The antibody Fv in this study covered a largely helical surface of an ester cyclase from a Chloroflexota bacterium, where aromatic and aliphatic side chains lay among charged and polar ones. All structures and binding outcomes described here were predicted by computer, and none was measured.

Target sequence: MSAEENAALVRRYFAECVARLGGPDRDRALALADELLTDDFVMFYNNDTDEEAGHGRTHHKAFLVTHARNFPDDHWTVEALVAEGDTVACRWRIQSKHARTGSSIDVRAADFFRVRDGRLAELRRFLDFKGLDQQKVRPRT

Starting Fv: VH: DVQLKQSGSSLVQPSQSLSVTCTVSGFSMERSDFHWVRQSPGKGLEWLGVIESDGIAYYNAAFISRLSITKDNSKSQVFFKMNSLQARDTAIYYCAREKNYMDVPEAMDYWGQGTSVTVSS VL: DIQVTQTPSSLSASLGGKVTITCKTSQDIGIYLAWYQHKPGKGPRLLIHYTSILQPGIPSRFSGSGSGRDYSFSISNLEPEDIATYYCLQLYSDLTFGGGTKLEIK

Here is the predicted structure of the unmutated complex.
């Protein structure tokens, strides 16, 4: 697929799959994940090893459902996106609530996707967990 | 080469304290939550508590008054302390790792070998 | 505080047979249920996560299903190595194990 087609694939993943999990379109969004992701899809955070990574499309769908539960009222913005060959890199922003603490979340992250056979095969996400954790936790006095 | 190695077996007098050290290798302390679970004779598995990656501990309500879980990331060690042991606290005590993915529950995937604790009557 | 009721407490079955273990929860826990195998002298082993996802290296004769408050775990084509105690674990809030099921093969 062309770099433009790969970029469109990533934009669909965010706009039509990830962003729709918290609302009435949840079942359709999960069905779309089966079209967008390879069966062996893998997700890495930061310095995750292969053993630490999240393996499989089914696992990723479970992760997405869980993430939507933990971060309700989400708004996703793709702020920049670059595609070359089978690689798509993007920087995005999420604004949401944190369900357990009620705090507001406003964070950015960088994602590197690998495309294979017209589907997303790998996601490497770079995210500042310390920054996120500080926003989730209210001072305890 | 992922391992959780626990300190050895203990014989404890009634009303004394138990301390167990879980030494971790092969994965990031900053991306892991560490649970403690016990198995009593004739009983099943019982969750005792967790220390999360950010250093905050949460405890089973039945044990909260006598349980302390701490860690030292620089030594890759998790520390379990339980006070005021009685005969019914005789059990095998396990540490277990849960991968931390944005507070998403990931189940305990790696377990220590267990520490057998006997409380003399 | 979420209550978990696991049934039966023990099972006896024949080699090559199939067994099913059930866990019921006091509230809807969605996908947040795992299944563990525990053999004497070893730490528990994670078999199934998120209700139905087999861990790497676990044979496909193990399976899990369910939703809401009702969950099932099955072992087909039973082998001697399957002699163990099996537990469900709810992961929704304040982790709770089921009471366990001792499996024996006659």
């Amino acid at each position: 697929m062309s770099a433009e087609e790969n970029a469109a694939l990533v934009r669909r993943y965010f706009a039509e799959c990830v962003a729709r999990l918290g609302g009435p379109d949840r079942d359709r969004a999960l069905a779309l994940a089966d079209e967008l992701l390879t069966d062996d899809f893998v997700m890495f955070y930061n310095n995750d090893t292969d053993e630490e990574a999240g393996h499989g499309r089914t696992h990723h769908k479970a992760f997405l459902v869980t993430h939507a539960r933990n971060f309700p009222d989400d708004h996703w913005t793709v702020e920049a996106l670059v595609a070359e060959g089978d690689t798509v890199a993007c920087r995005w922003r999420i604004q949401s609530k944190h369900a357990r603490t009620g705090s507001s979340i406003d964070v950015r992250a960088a994602d590197f996707f690998r495309v294979r056979d017209g589907r997303l095969a790998e996601l490497r996400r770079f995210l500042d967990f310390k920054g996120l954790d500080q926003q989730k936790v209210r001072p305890r006095t | 080469d992922v391992q959780l190695k626990q300190s050895g077996s203990s014989l404890v007098q009634p009303s004394q304290s138990l301390s167990v050290t879980c030494t971790v290798s092969g994965f990031s302390m900053e991306r892991s939550d560490f649970h403690w679970v016990r198995q009593s004779p004739g009983k099943g598995l019982e969750w005792l508590g967790v220390i999360e990656s950010d250093g905050i501990a949460y405890y089973n309500a039945a044990f909260i008054s006598r349980l302390s879980i701490t860690k030292d990331n620089s030594k890759s060690q998790v520390f379990f302390k339980m006070n005021s042991l009685q005969a019914r606290d005789t059990a095998i005590y396990y540490c277990a790792r849960e991968k931390n993915y944005m507070d998403v529950p990931e189940a305990m995937d790696y377990w220590g070998q267990g520490t057998s604790v006997t409380v003399s009557s | 505080d979420i209550q978990v009721t696991q049934t039966p407490s023990s099972l006896s079955a024949s080699l090559g047979g199939k067994v099913t273990i059930t866990c019921k929860t006091s509230q809807d826990i969605g996908i947040y249920l795992a299944w563990y195998q525990h053999k004497p002298g070893k730490g528990p082993r994670l078999l199934i996560h998120y209700t139905s996802i087999l861990q790497p290296g676990i044979p496909s004769r193990f399976s899990g299903s369910g939703s809401g408050r009702d969950y099932s775990f099955s072992i087909s084509n039973l082998e001697p190595e399957d002699i163990a105690t099996y537990y469900c674990l709810q992961l929704y809030s304040d982790l709770t194990f089921g009471g366990g099921t001792k499996l024996e093969i006659k």

Numbering runs sequentially along each chain, without an antibody numbering scheme. Initially, CDR-H3 reached the target's Y45, F63 and L132, while the light chain lay along the helix bearing A62, T66 and R69. Each step was compared with the parent, the best design so far.

The first step was heavy-chain M102F, in CDR-H3, where the methionine had packed against target Y45, F71, L127, F129 and L132. The mutation was predicted to be neutral and was not kept. Phenylalanine retained Y45, L127 and L132, so this hydrophobic site apparently accepted either side chain.

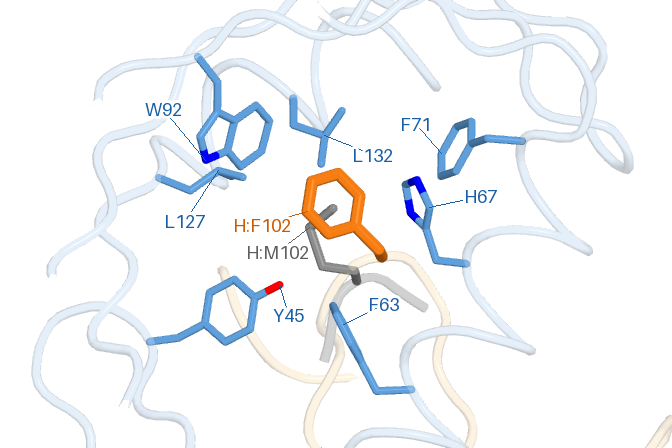
Heavy-chain M102F near target Y45, F71, L127 and L132, with the old side chain gray, the new one orange and target residues blue. These views use one predicted model apiece and draw its polar contacts as dashes; the text goes by what most predictions agree on, which may be fewer bonds.

Next, heavy-chain M102F was paired with light-chain S93D, at a CDR-L3 serine with no steady target contact. This design was predicted to bind more tightly and became the parent. The phenylalanine now met target H67, I105, L127 and L132, while the aspartate made no lasting contact. Since M102F alone had been neutral, S93D probably helped indirectly, alone or together with the ring.

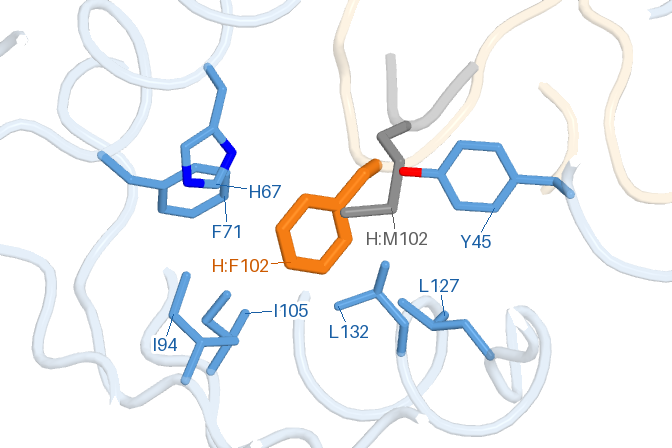
Heavy-chain M102F with target H67, I105, L127 and L132.

Heavy-chain D103G removed a CDR-H3 aspartate that hydrogen-bonded to target H98, formed a salt bridge with K136 and bonded through its backbone to N70. The modelled interaction got weaker. Glycine only grazed N70, and heavy-chain K99 and Y101 lost their bonds to target D48, suggesting that this loop needed the side chain to hold its position.

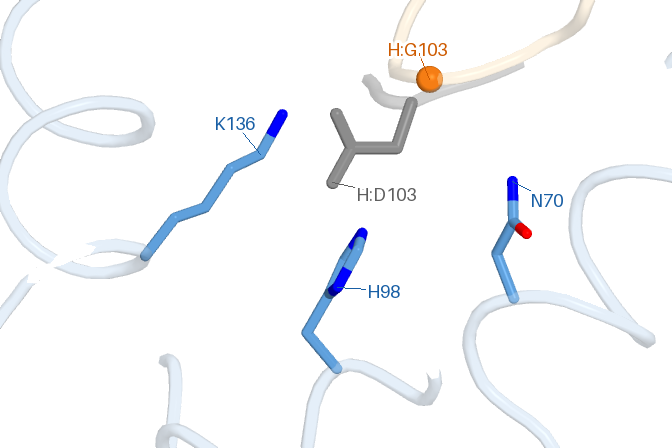
Heavy-chain D103G with target N70, H98 and K136.

The following step combined heavy-chain I56S/F102M with light-chain D93S, reversing both retained mutations and changing a CDR-H2 isoleucine. Of the three old residues, only the phenylalanine had steadily touched the target. The variant was predicted to bind worse. The pose shifted, methionine met target Y45, F63, F129 and L132, and heavy-chain K99 lost its salt bridge to D48. Undoing the earlier gain could explain this, though I56S may have contributed.

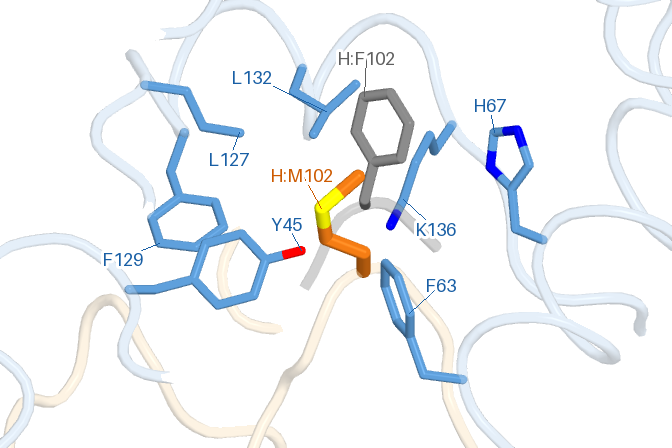
Heavy-chain F102M with target Y45, F63, F129 and L132.

Heavy-chain Y101N replaced a CDR-H3 tyrosine that packed against target Y45 and F129 and hydrogen-bonded to D48. It was expected to enhance affinity, and was carried forward. Asparagine merely brushed Y45 and F63, but the Fv shifted, letting heavy-chain E52 pair with target R100 and heavy-chain D54 rest against K136. The smaller residue may have allowed a better overall seating.

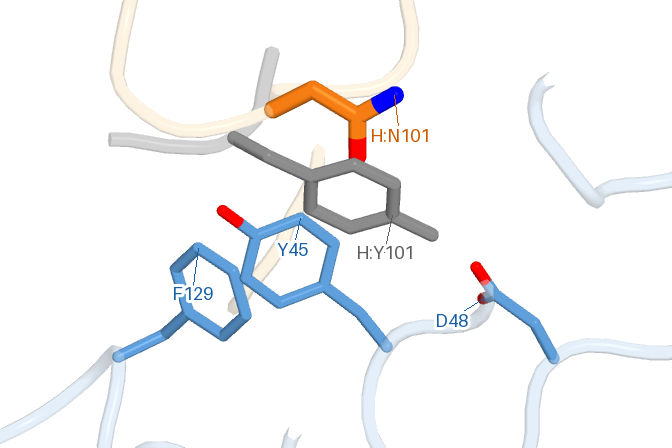
Heavy-chain Y101N with target Y45, D48 and F129.

Heavy-chain D103G was then tried on this parent, whose aspartate still engaged target N70, H98 and K136. It was predicted to bind far more weakly. No reliable pose emerged, so the cause could not be traced, though an unanchored, more flexible loop was plausible here.

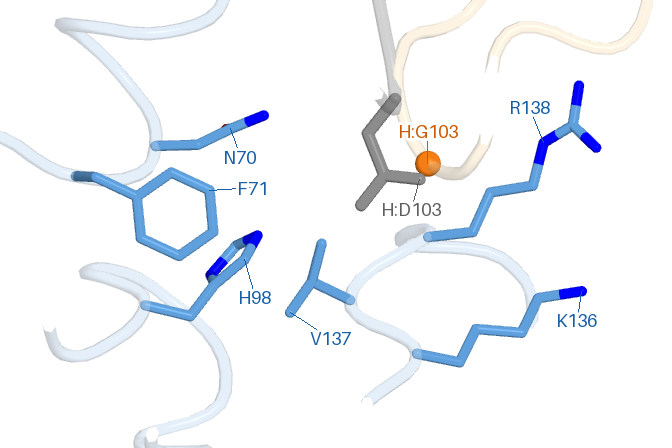
Heavy-chain D103G with target N70, F71, H98 and K136.

Heavy-chain D103W exchanged the same aspartate, with its polar contacts, for a large aromatic residue. Affinity was expected to stay about the same, and the parent stood. In a shifted pose, tryptophan kept the backbone bond to target N70, hydrogen-bonded to D133 and packed against F71, H98, S103, I105, L132 and K136. Packing apparently compensated for the lost charge.

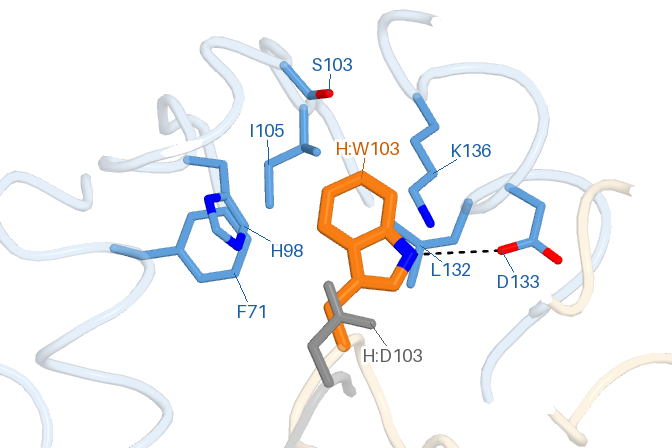
Heavy-chain D103W with target F71, H98, I105, L132, D133 and K136.

Heavy-chain R31I/D54G/K99H altered all three heavy-chain CDRs. The arginine and lysine had formed salt bridges with target D48, and the aspartate had lain against D133, K136 and V137. The combination was predicted to be strongly deleterious. Isoleucine and histidine still touched D48 and glycine bonded to D133, but the pose moved and heavy-chain E52 lost target R100. Removing both positive charges beside D48 was a likely cost, although no mutation was tested separately.

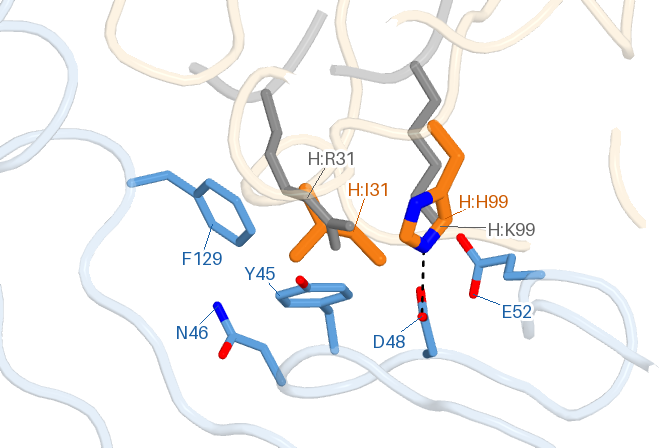
Heavy-chain R31I/K99H with target Y45, N46, D48, E52 and F129.

Heavy-chain R97H changed an arginine at the base of CDR-H3 that had no steady target contact. The modelled interaction became much weaker. Histidine made no contact either, yet light-chain Y50 and Y92 lost hydrogen bonds to target H59 and R69. The arginine may have supported the loop from within the antibody.

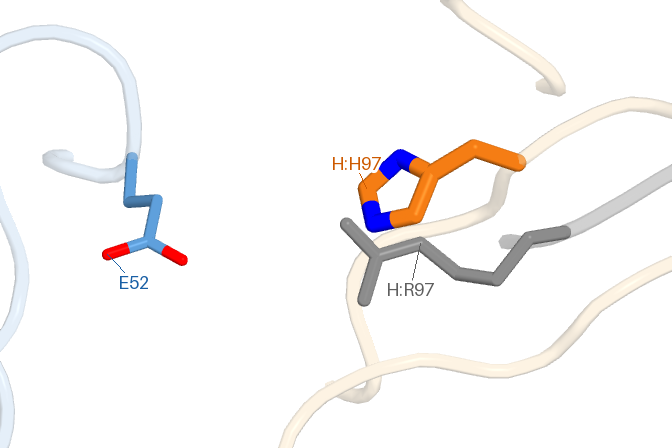
Heavy-chain R97H with target E52.

Heavy-chain R97K kept a positive charge at that same noncontacting position. It was expected to reduce affinity, though less severely than histidine. Lysine also stayed clear of the target, and the same light-chain bonds disappeared. Charge perhaps supplied part of the support, with arginine's shape and hydrogen bonding supplying the rest.

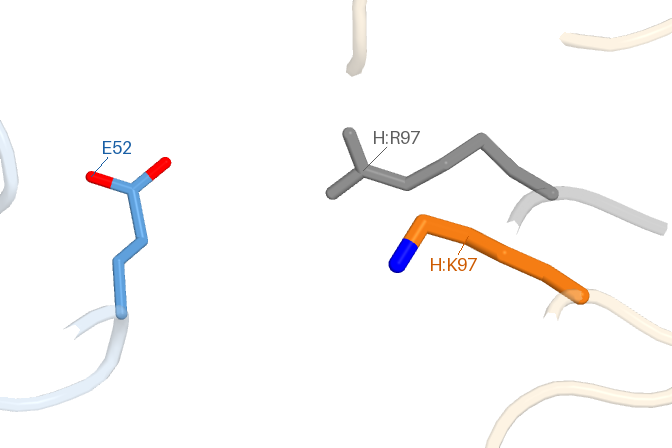
Heavy-chain R97K with target E52.

Then came heavy-chain I56L/E98G/D103G. The isoleucine had packed against target T101 and V137, the CDR-H3 glutamate had no steady partner, and the aspartate held N70, H98 and K136. This design was predicted to bind far better and became the parent. Leucine kept V137, heavy-chain G98 made no contact, and G103 kept the backbone bond to N70. Meanwhile, heavy-chain F102 gained target W76, W92 and I94. Two glycines may have let the loop bend and bury that ring more deeply. Because D103G alone had been predicted to harm this same parent, its effect evidently depended on one or both companions.

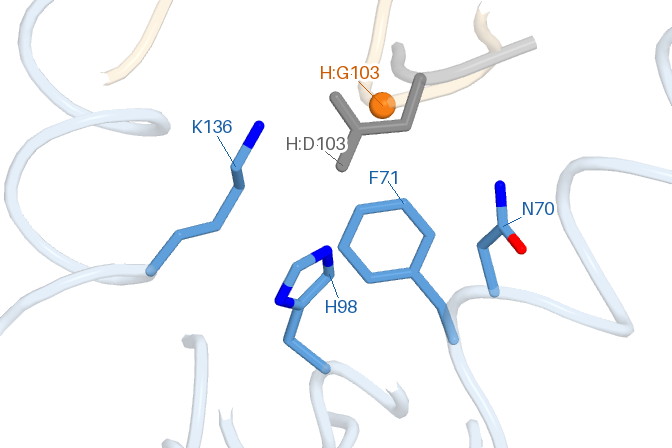
Heavy-chain D103G with target N70, F71, H98 and K136.

In heavy-chain D54S/K99P/N101Y, the outgoing aspartate had touched target D133, K136 and V137, the lysine had bonded to the backbone of target E52, and the asparagine had packed against Y45. Predicted binding was much worse. Serine kept only D133 and proline had no steady contact. Tyrosine gained bonds to the backbone of target M43 and G54, but heavy-chain F102 lost W76, W92 and I94. Proline's rigidity or tyrosine's bulk may have prevented deep insertion.

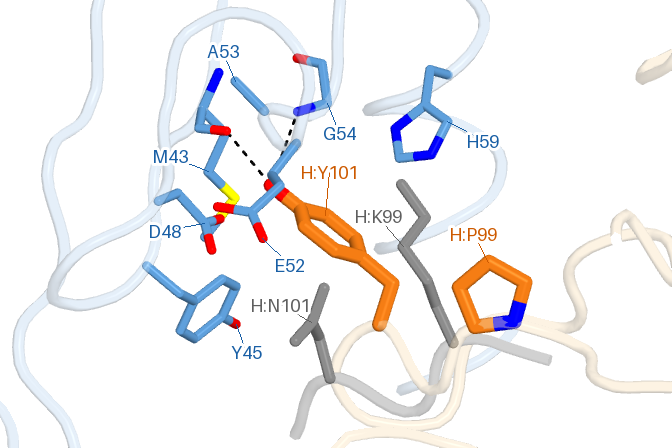
Heavy-chain K99P/N101Y with target M43, Y45, E52, G54 and H59.

Light-chain L33V/S52K changed residues in CDR-L1 and CDR-L2, neither steadily touching the target. The pair was predicted to be neutral and was not retained. Valine made no contact and lysine only skimmed target T58, probably leaving both too peripheral to matter.

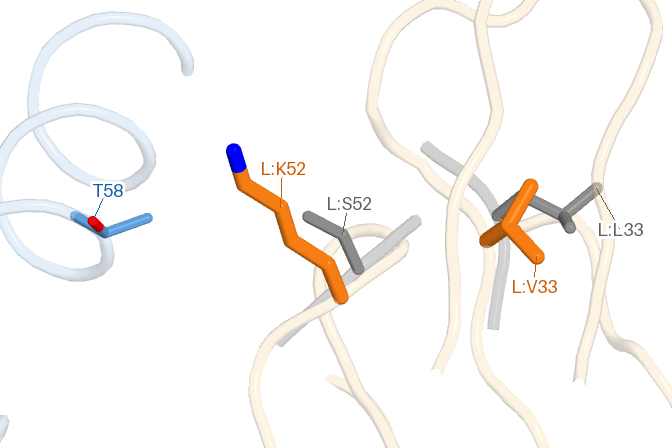
Light-chain L33V/S52K with target T58.

Heavy-chain D54S/N101Y was also combined with light-chain D94S. The heavy-chain residues had touched target D133, K136, V137 and Y45, while the light-chain aspartate had formed a salt bridge with R100. The variant was predicted to bind much more weakly. That bridge vanished, heavy-chain S54 kept only D133, and tyrosine packed against Y45 and F63. Heavy-chain F102 again lost W76, this time without the proline, consistent with crowding by tyrosine, although the other mutations could share the blame.

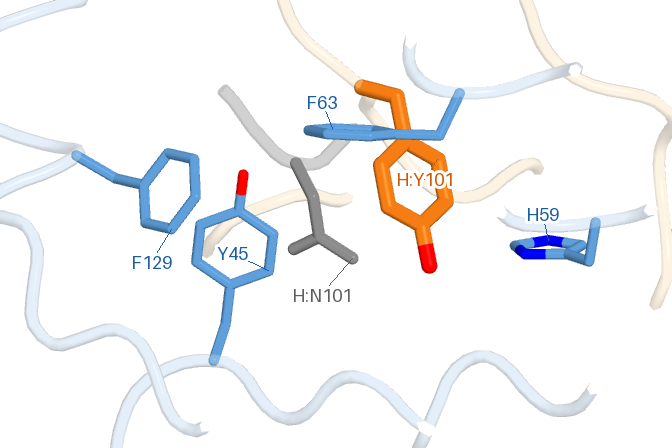
Heavy-chain N101Y with target Y45, H59, F63 and F129.

The best design overall carried heavy-chain I56L/E98G/Y101N/M102F/D103G and light-chain S93D. It was predicted to bind far more tightly than the starting Fv, with a confidently modelled interface.

Final Fv: VH: DVQLKQSGSSLVQPSQSLSVTCTVSGFSMERSDFHWVRQSPGKGLEWLGVIESDGLAYYNAAFISRLSITKDNSKSQVFFKMNSLQARDTAIYYCARGKNNFGVPEAMDYWGQGTSVTVSS VL: DIQVTQTPSSLSASLGGKVTITCKTSQDIGIYLAWYQHKPGKGPRLLIHYTSILQPGIPSRFSGSGSGRDYSFSISNLEPEDIATYYCLQLYDDLTFGGGTKLEIK

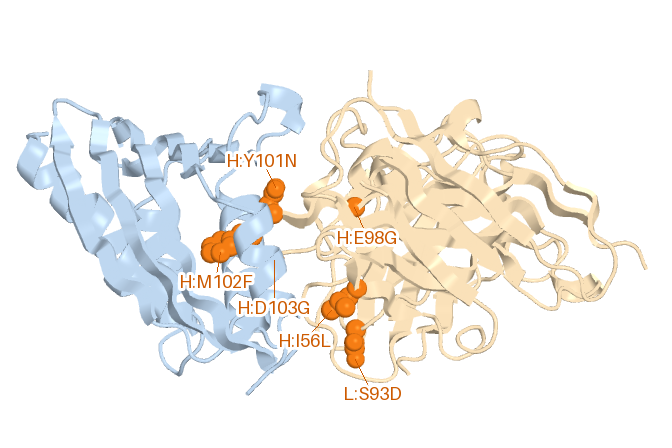
The final complex, with the target pale blue, the binder pale orange and side chains that differ from the start as orange spheres.

For this target, the predictions favored an aromatic residue at heavy-chain 102, buried among target Y45, F63, H67, W76, W92, I94, L127 and L132, with heavy-chain V104 packed alongside. They favored a small polar neighbor at heavy-chain 101 over tyrosine, and glycine at 103 only in the company of I56L/E98G.

Around that core, the best model paired heavy-chain R31 with target D48, and the acidic heavy-chain E52 and light-chain D94 with target R100. Heavy-chain D54 and L56 covered target V137, while light-chain Y32, Y50 and Y92 lay against the helical stretch from H59 to R69. Most of these contacts were never tested singly. The predictions argued against replacing heavy-chain R97, despite its lack of target contact, and against combinations that stripped the surrounding charges or drew the phenylalanine out of its pocket.